Researcher: The target is a DUF2171 domain-containing protein from an Actinomycetes bacterium. Its site spans strands, short helices and an acidic loop, and the binder is an antibody Fv.

Target sequence: MLIEHGWVAVGRDGAELGKVAEVVGDSGSDIFNGLSISHGLLRSKRYVPAELVGTITEGRIELDLDADSFAALDDYDESPQA

Starting binder: VH: EVQLVESGGGLVQPKGSLKLSCAASGFTFSGHKMNWVRQAPGKGLEWVARIESKSSGYATYYADSVKDRFTISRDDSQSMLYLQMNNLKTEDTAMYYCVRPGRDRSGDGNIMHRYYWGQGTLVTVSA VL: DIQMTQSTSSLSASLGDRVTISCRASQDVIKLLNWYQQKPDGTVKVLIYYAKNLESGVPSRFSGSGSGTDYSLTISNLEQEDIATYFCQQKGRLPLTFGGGTKLEIK

Modeller: All structures and outcomes here are computed predictions, untested by experiment. H: and L: mark the binder's heavy and light chains, each numbered sequentially, and unprefixed residues are the target's. Each variant is compared with the parent sequence, the best design so far. The starting binder has no reliable placement on the target.

Researcher: What does H:R105S/S106R do in CDR-H3?

Modeller: It ranks better and becomes the parent sequence. A pose emerges in which H:Ser105 rests against Tyr76, hydrogen-bonds to it and pairs backbones with Asp77. H:Arg106 finds no lasting partner, though either substitution could be responsible.

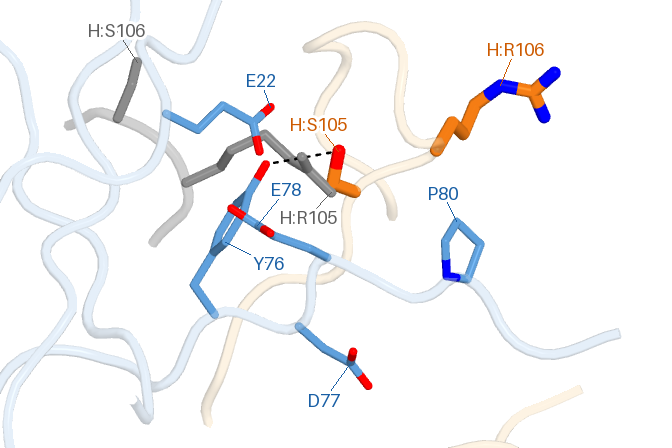
H:R105S/S106R overlaid near Tyr76 and Asp77, with old side chains gray, new ones orange and target residues blue. The close-ups each come from a single predicted structure, whose polar contacts are dashed; the text goes by what most predictions agree on, which may be fewer bonds.

Researcher: And H:G102Y/G109S, in the same loop?

Modeller: The calculation disfavors it. H:Gly102 grazes Asp74 and Asp75, and H:Gly109 forms a backbone hydrogen bond with Gly25. Replacing both leaves the placement uncertain, perhaps because the loop needs glycine's small size or flexibility.

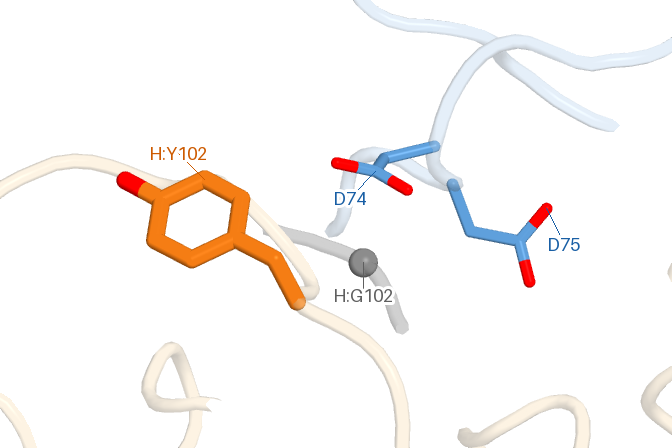
H:G102Y beside Asp74 and Asp75.

Researcher: What about H:G102D/R106S/G109R with L:K91R?

Modeller: That ranks far worse, with no dependable pose. It replaces both glycines, the unengaged H:Arg106, and L:Lys91, which forms a salt bridge with Asp74. A new carboxylate near Asp74 and Asp75 may be repelled, but its effect is not isolated.

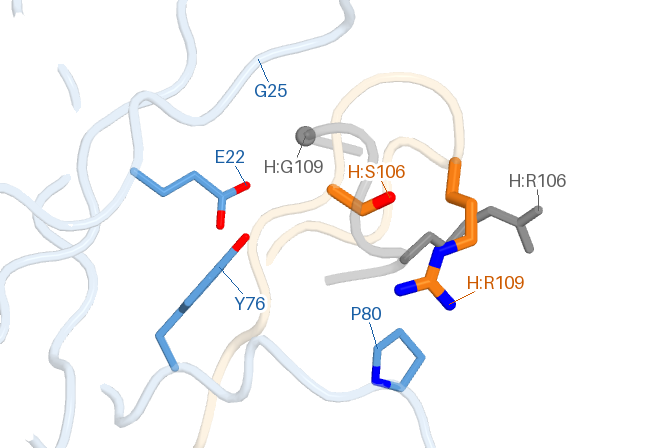
H:R106S/G109R overlaid near Glu22, Gly25 and Tyr76.

Researcher: How does H:G109Y fare alone?

Modeller: It is predicted to be harmful. The pose containing the Gly25 backbone bond becomes uncertain, suggesting that this loop arrangement accommodates a bulky ring poorly.

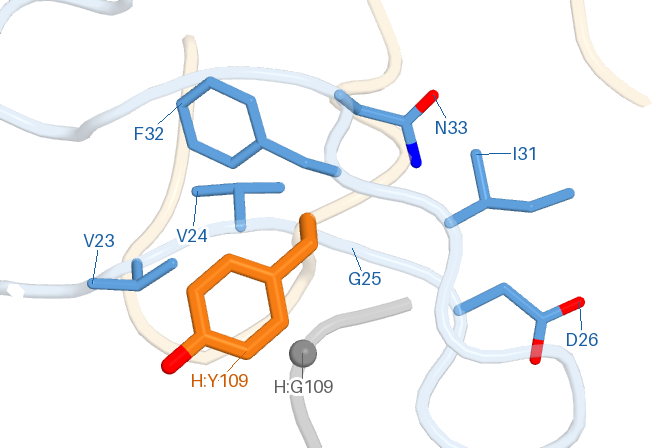
H:G109Y overlaid near Val24, Gly25 and Asp26.

Researcher: What of H:F27N/E52W/G102H/G109N, across the heavy-chain CDRs?

Modeller: It is far inferior by the score. In the parent sequence, H:Phe27 has no stable contact and H:Glu52 only brushes Arg46 and Ala71. The variant cannot be placed reliably, and losing the glycines is again one possible cause.

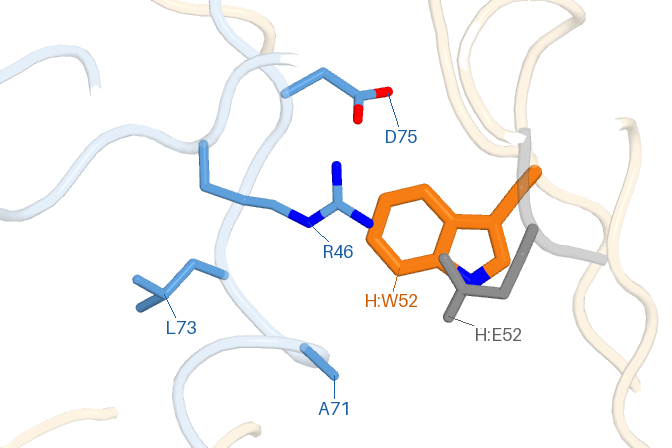
H:E52W near Arg46 and Ala71.

Researcher: And H:K33S, in CDR-H1?

Modeller: It is predicted to bind far better and is carried forward. H:Lys33 contacts Asp75 and hydrogen-bonds to the backbones of Ala71 and Leu73, but holds its positive charge near Arg46. Serine hydrogen-bonds to Asp74 instead, probably relieving repulsion and crowding.

In the shifted pose, H:Arg50 gains a salt bridge with Asp74, H:Gly31 pairs backbones with Asp77, and H:Thr28 meets Pro80. H:Ser55 leaves Leu42, and H:Tyr115 gives up its bond to Asp74.

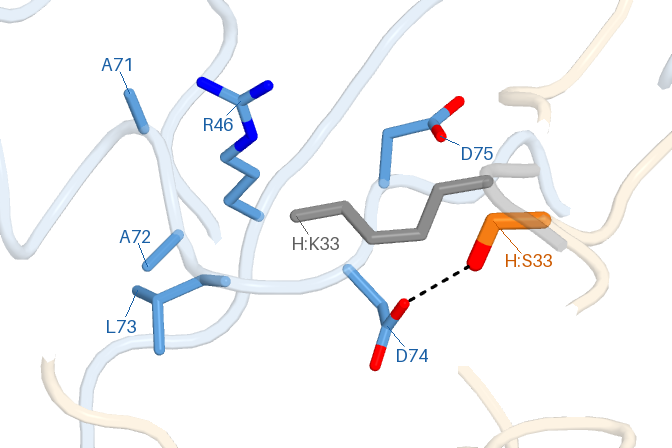
H:K33S among Arg46, Asp74 and Asp75.

Researcher: What happens with H:R103L plus L:R93M?

Modeller: The pair is strongly disfavored. H:Arg103 lies against Tyr76 and hydrogen-bonds to it, whereas leucine leans on Tyr47 and Asp74. L:Arg93 has a salt bridge with Asp66, packing with Asp68 and a hydrogen bond to Ser69, whereas methionine merely skims Ala72. The binder shifts, and H:Ser33 and H:Arg50 lose their bonds to Asp74. Nonpolar replacements seem ill suited to this acidic surface, though their effects cannot be separated.

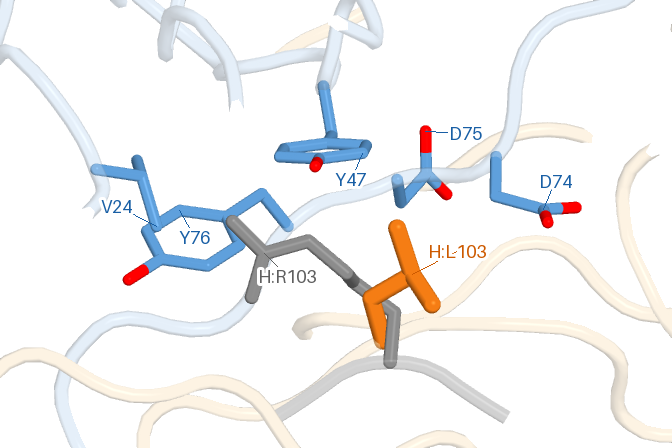
H:R103L near Tyr47, Asp74 and Tyr76.

Researcher: And L:G92L, in CDR-L3?

Modeller: It ranks far worse. Glycine's backbone hydrogen bond to Ser69 gives way to simple packing. The added bulk appears to displace the binder, since the heavy chain also loses hydrogen bonds to Ala72, Asp74 and Asp75.

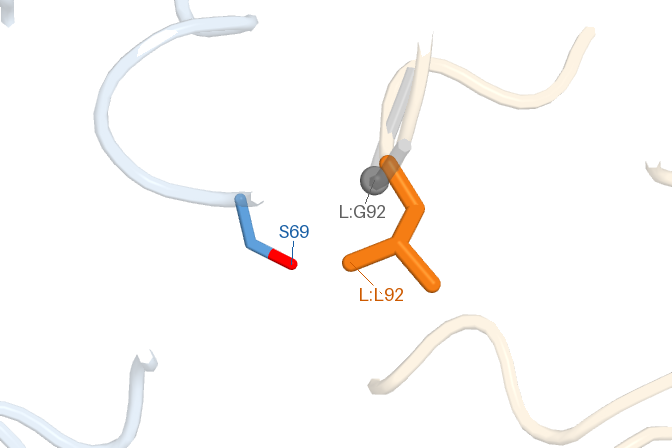
L:G92L beside Ser69.

Researcher: How about H:S105F with L:L32F/K52H/K91R?

Modeller: This is superior by the score and becomes the parent sequence. H:Ser105 by now only grazes Glu78, while phenylalanine reaches Val24, Asn33 and Tyr47, plausibly burying more nonpolar surface. L:Phe32 keeps leucine's contacts with Pro49, Leu52 and Leu73.

The salt bridges from L:Lys52 to Glu51 and L:Lys91 to Asp74 disappear, and their replacements make little or no contact, but L:Lys31 now pairs with Glu51. Packing of H:Thr28 with Pro80 and L:Tyr50 with Tyr47 is also lost. No single substitution can take the credit.

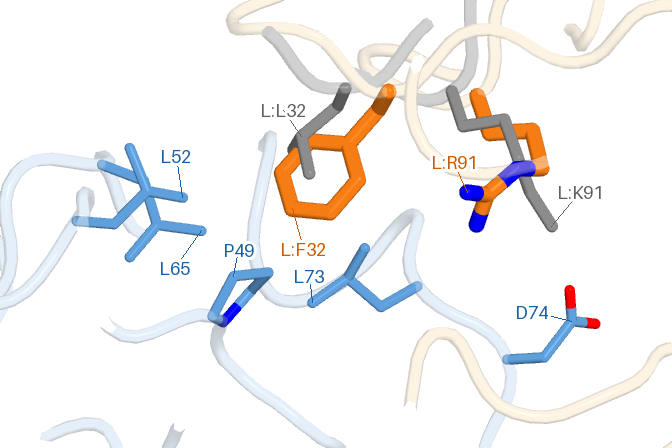
L:L32F/K91R near Pro49, Leu52, Leu73 and Asp74.

Researcher: What does H:D104Y do in CDR-H3?

Modeller: It is predicted to be very harmful. Aspartate touches Tyr47, and tyrosine adds packing with Asp74 and Tyr76 and backbone bonds to Asp75 and Asp77. But the pose moves. Although H:Arg103 gains a salt bridge with Asp75, H:Gly31, H:Ser33 and H:Arg50 lose their hydrogen bonds to Asp77, Asp74 and Ala72, respectively. Those may matter more than the gains.

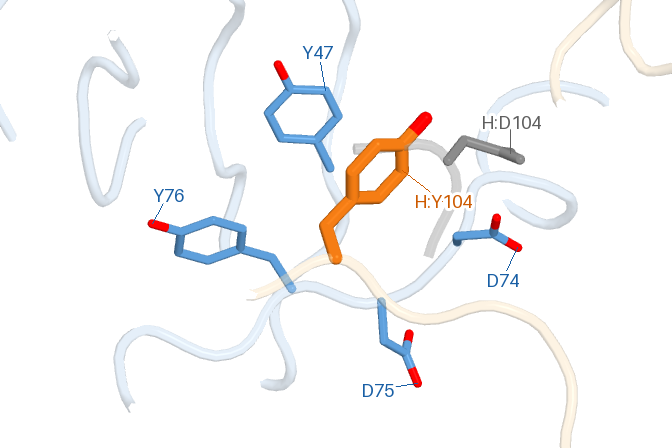
H:D104Y overlaid near Tyr47, Asp74 and Tyr76.

Researcher: And H:G109Y on the current parent sequence?

Modeller: Here it is predicted to be harmless, ranking about the same, and is not kept. H:Gly109 no longer bonds to Gly25, which may explain the new tolerance, and tyrosine only brushes Asp26.

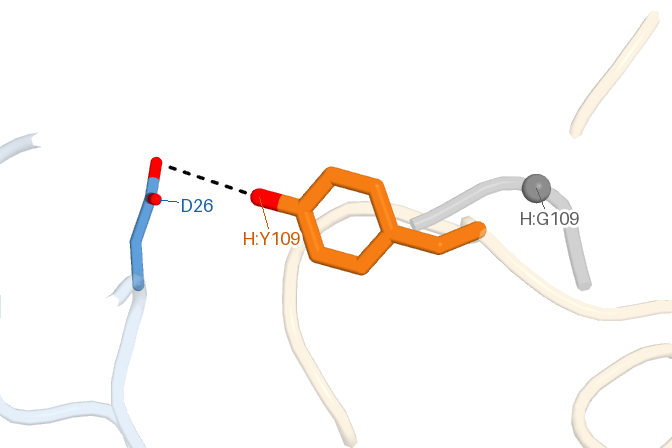
H:G109Y overlaid beside Asp26.

Researcher: What about H:S56L/R106M?

Modeller: It is predicted to bind far worse, with no trustworthy pose. H:Ser56 in CDR-H2 hydrogen-bonds to Ser44 and Asp75, which leucine's side chain cannot do. H:Arg106 scarcely reaches Asn33, so the lost hydroxyl is the likelier cause, though unproven.

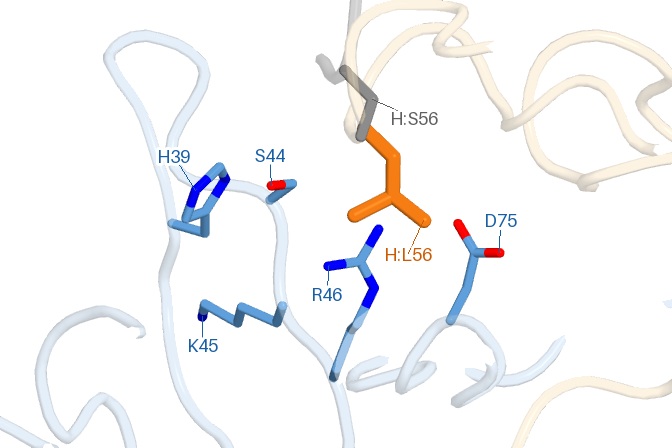
H:S56L near Ser44 and Asp75.

Researcher: And H:R50Y with L:F32I/G92N/R93L?

Modeller: The calculation strongly disfavors it and settles on no placement. The arginines that pair with Asp74 and Asp66 are gone, along with the ring against Pro49, Leu52 and Leu73 and the glycine at Ser69. Any of these losses could contribute.

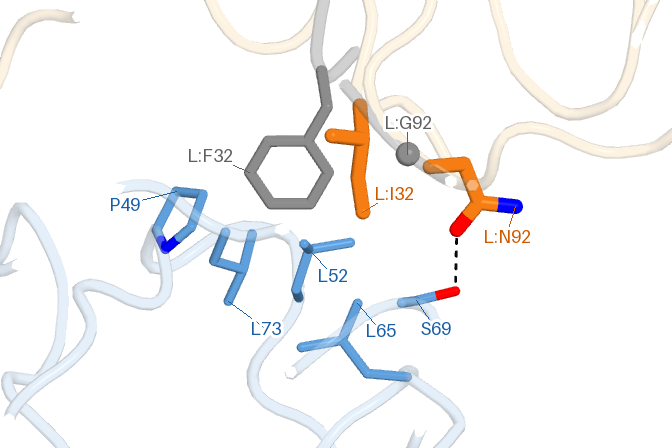
L:F32I/G92N near Pro49, Leu52, Ser69 and Leu73.

Researcher: How does the combination H:D104Y/G109Y do?

Modeller: It ranks far worse. H:Tyr104 again extends from Tyr47 onto the acidic loop, and the same heavy-chain hydrogen bonds break, despite new salt bridges from H:Arg103 to Asp75 and Asp77. H:Tyr109, like the glycine, stays unengaged. The single variants point to H:D104Y as the cause.

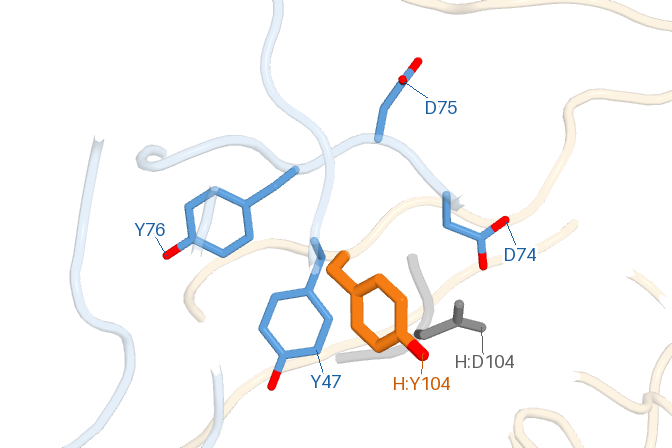
H:D104Y overlaid beside Tyr47, Asp75 and Tyr76.

Researcher: What of L:I30V, in CDR-L1?

Modeller: It is inferior by the score. Isoleucine touches Leu52 and Leu65, while valine, a carbon shorter, reaches only Leu52 and probably underfills this hydrophobic patch. H:Ser55 also loses contact with Asp77.

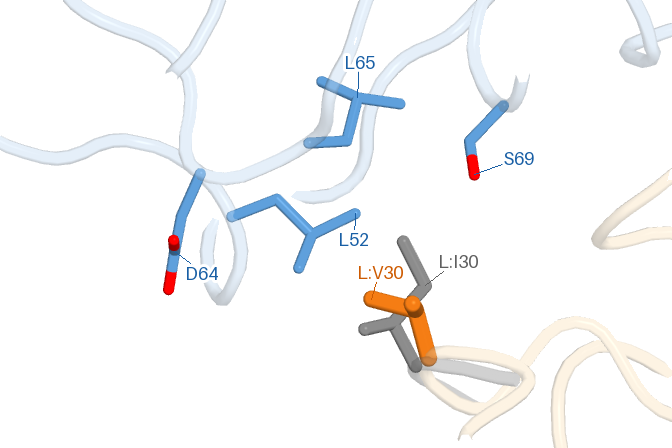
L:I30V beside Leu52 and Leu65.

Researcher: And H:S56T/R103T/F105L with L:I30V?

Modeller: Predicted binding is far worse. H:Thr56 loses serine's hydrogen bonds, and H:Thr103 touches Tyr76 without bonding to it. H:Leu105 retains only a glancing contact with Tyr47, and L:Val30 again misses Leu65. The binder shifts and sheds contacts with Asp74 and Asp75, so several losses may be adding up.

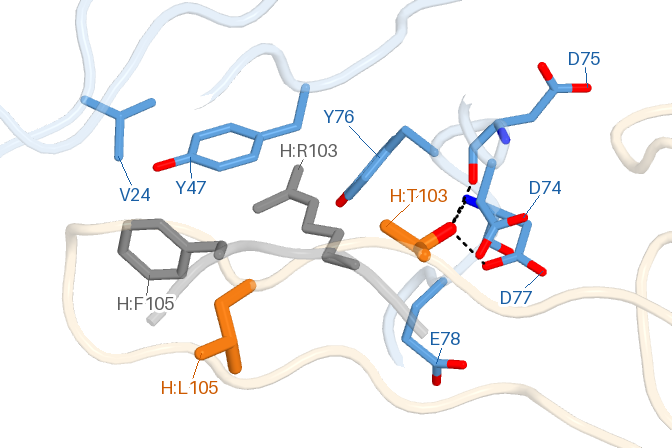
H:R103T/F105L near Val24, Tyr47 and Tyr76.

Researcher: What does L:Y50R do in CDR-L2?

Modeller: It ranks about level, so the parent sequence stays. Arginine keeps tyrosine's packing against Pro49 and Glu51 and adds a salt bridge with Glu51. Elsewhere, L:Arg93 gains a bridge to Asp68 and H:Phe105 trades Val24 for Pro80, while H:Arg50 and L:Phe32 lose some packing. The changes may cancel.

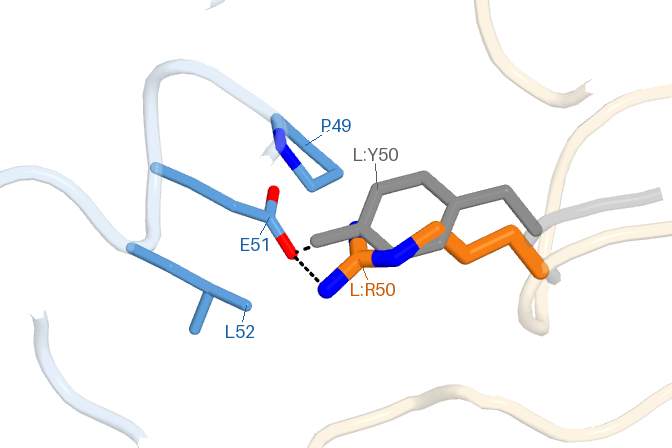
L:Y50R beside Pro49 and Glu51.

Researcher: Which design is best overall?

Modeller: The one carrying H:K33S/R105F/S106R and L:L32F/K52H/K91R. It ranks far better than the start, and its predicted interface is moderately confident.

Its sequence: VH: EVQLVESGGGLVQPKGSLKLSCAASGFTFSGHSMNWVRQAPGKGLEWVARIESKSSGYATYYADSVKDRFTISRDDSQSMLYLQMNNLKTEDTAMYYCVRPGRDFRGDGNIMHRYYWGQGTLVTVSA VL: DIQMTQSTSSLSASLGDRVTISCRASQDVIKFLNWYQQKPDGTVKVLIYYAHNLESGVPSRFSGSGSGTDYSLTISNLEQEDIATYFCQQRGRLPLTFGGGTKLEIK

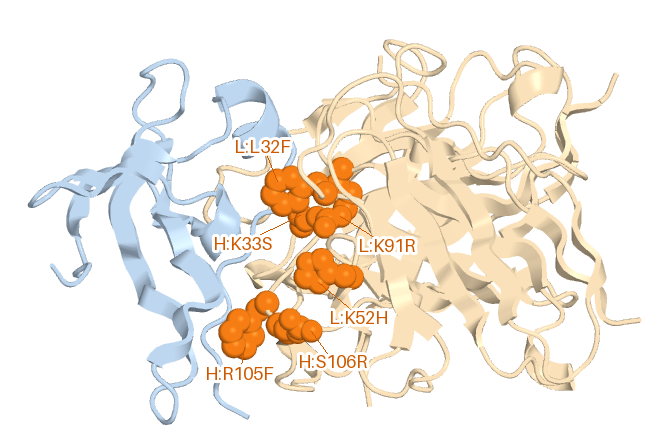
The final complex, with the target pale blue, the binder pale orange and side chains that differ from the start as orange spheres.

Researcher: What does this target want from a binder?

Modeller: The predictions favor polar partners for the acidic loop: a small H:Ser33 and a positive H:Arg50 at Asp74, H:Ser53 and H:Ser56 at Asp75, H:Arg103 at Tyr76, and the H:Gly31 backbone at Asp77. L:Arg93 supplies positive charge at Asp66. They also favor sizable hydrophobic side chains, with L:Ile30 and L:Phe32 around Leu52 and H:Phe105 against Val24 and Tyr47. Many of these preferences rest on contacts or combined substitutions alone.

They disfavor H:Lys33 near Arg46, shortening L:Ile30, and bulk in place of L:Gly92 or H:Asp104. Extra contacts appear not to pay when they cost the hydrogen bonds around Asp74.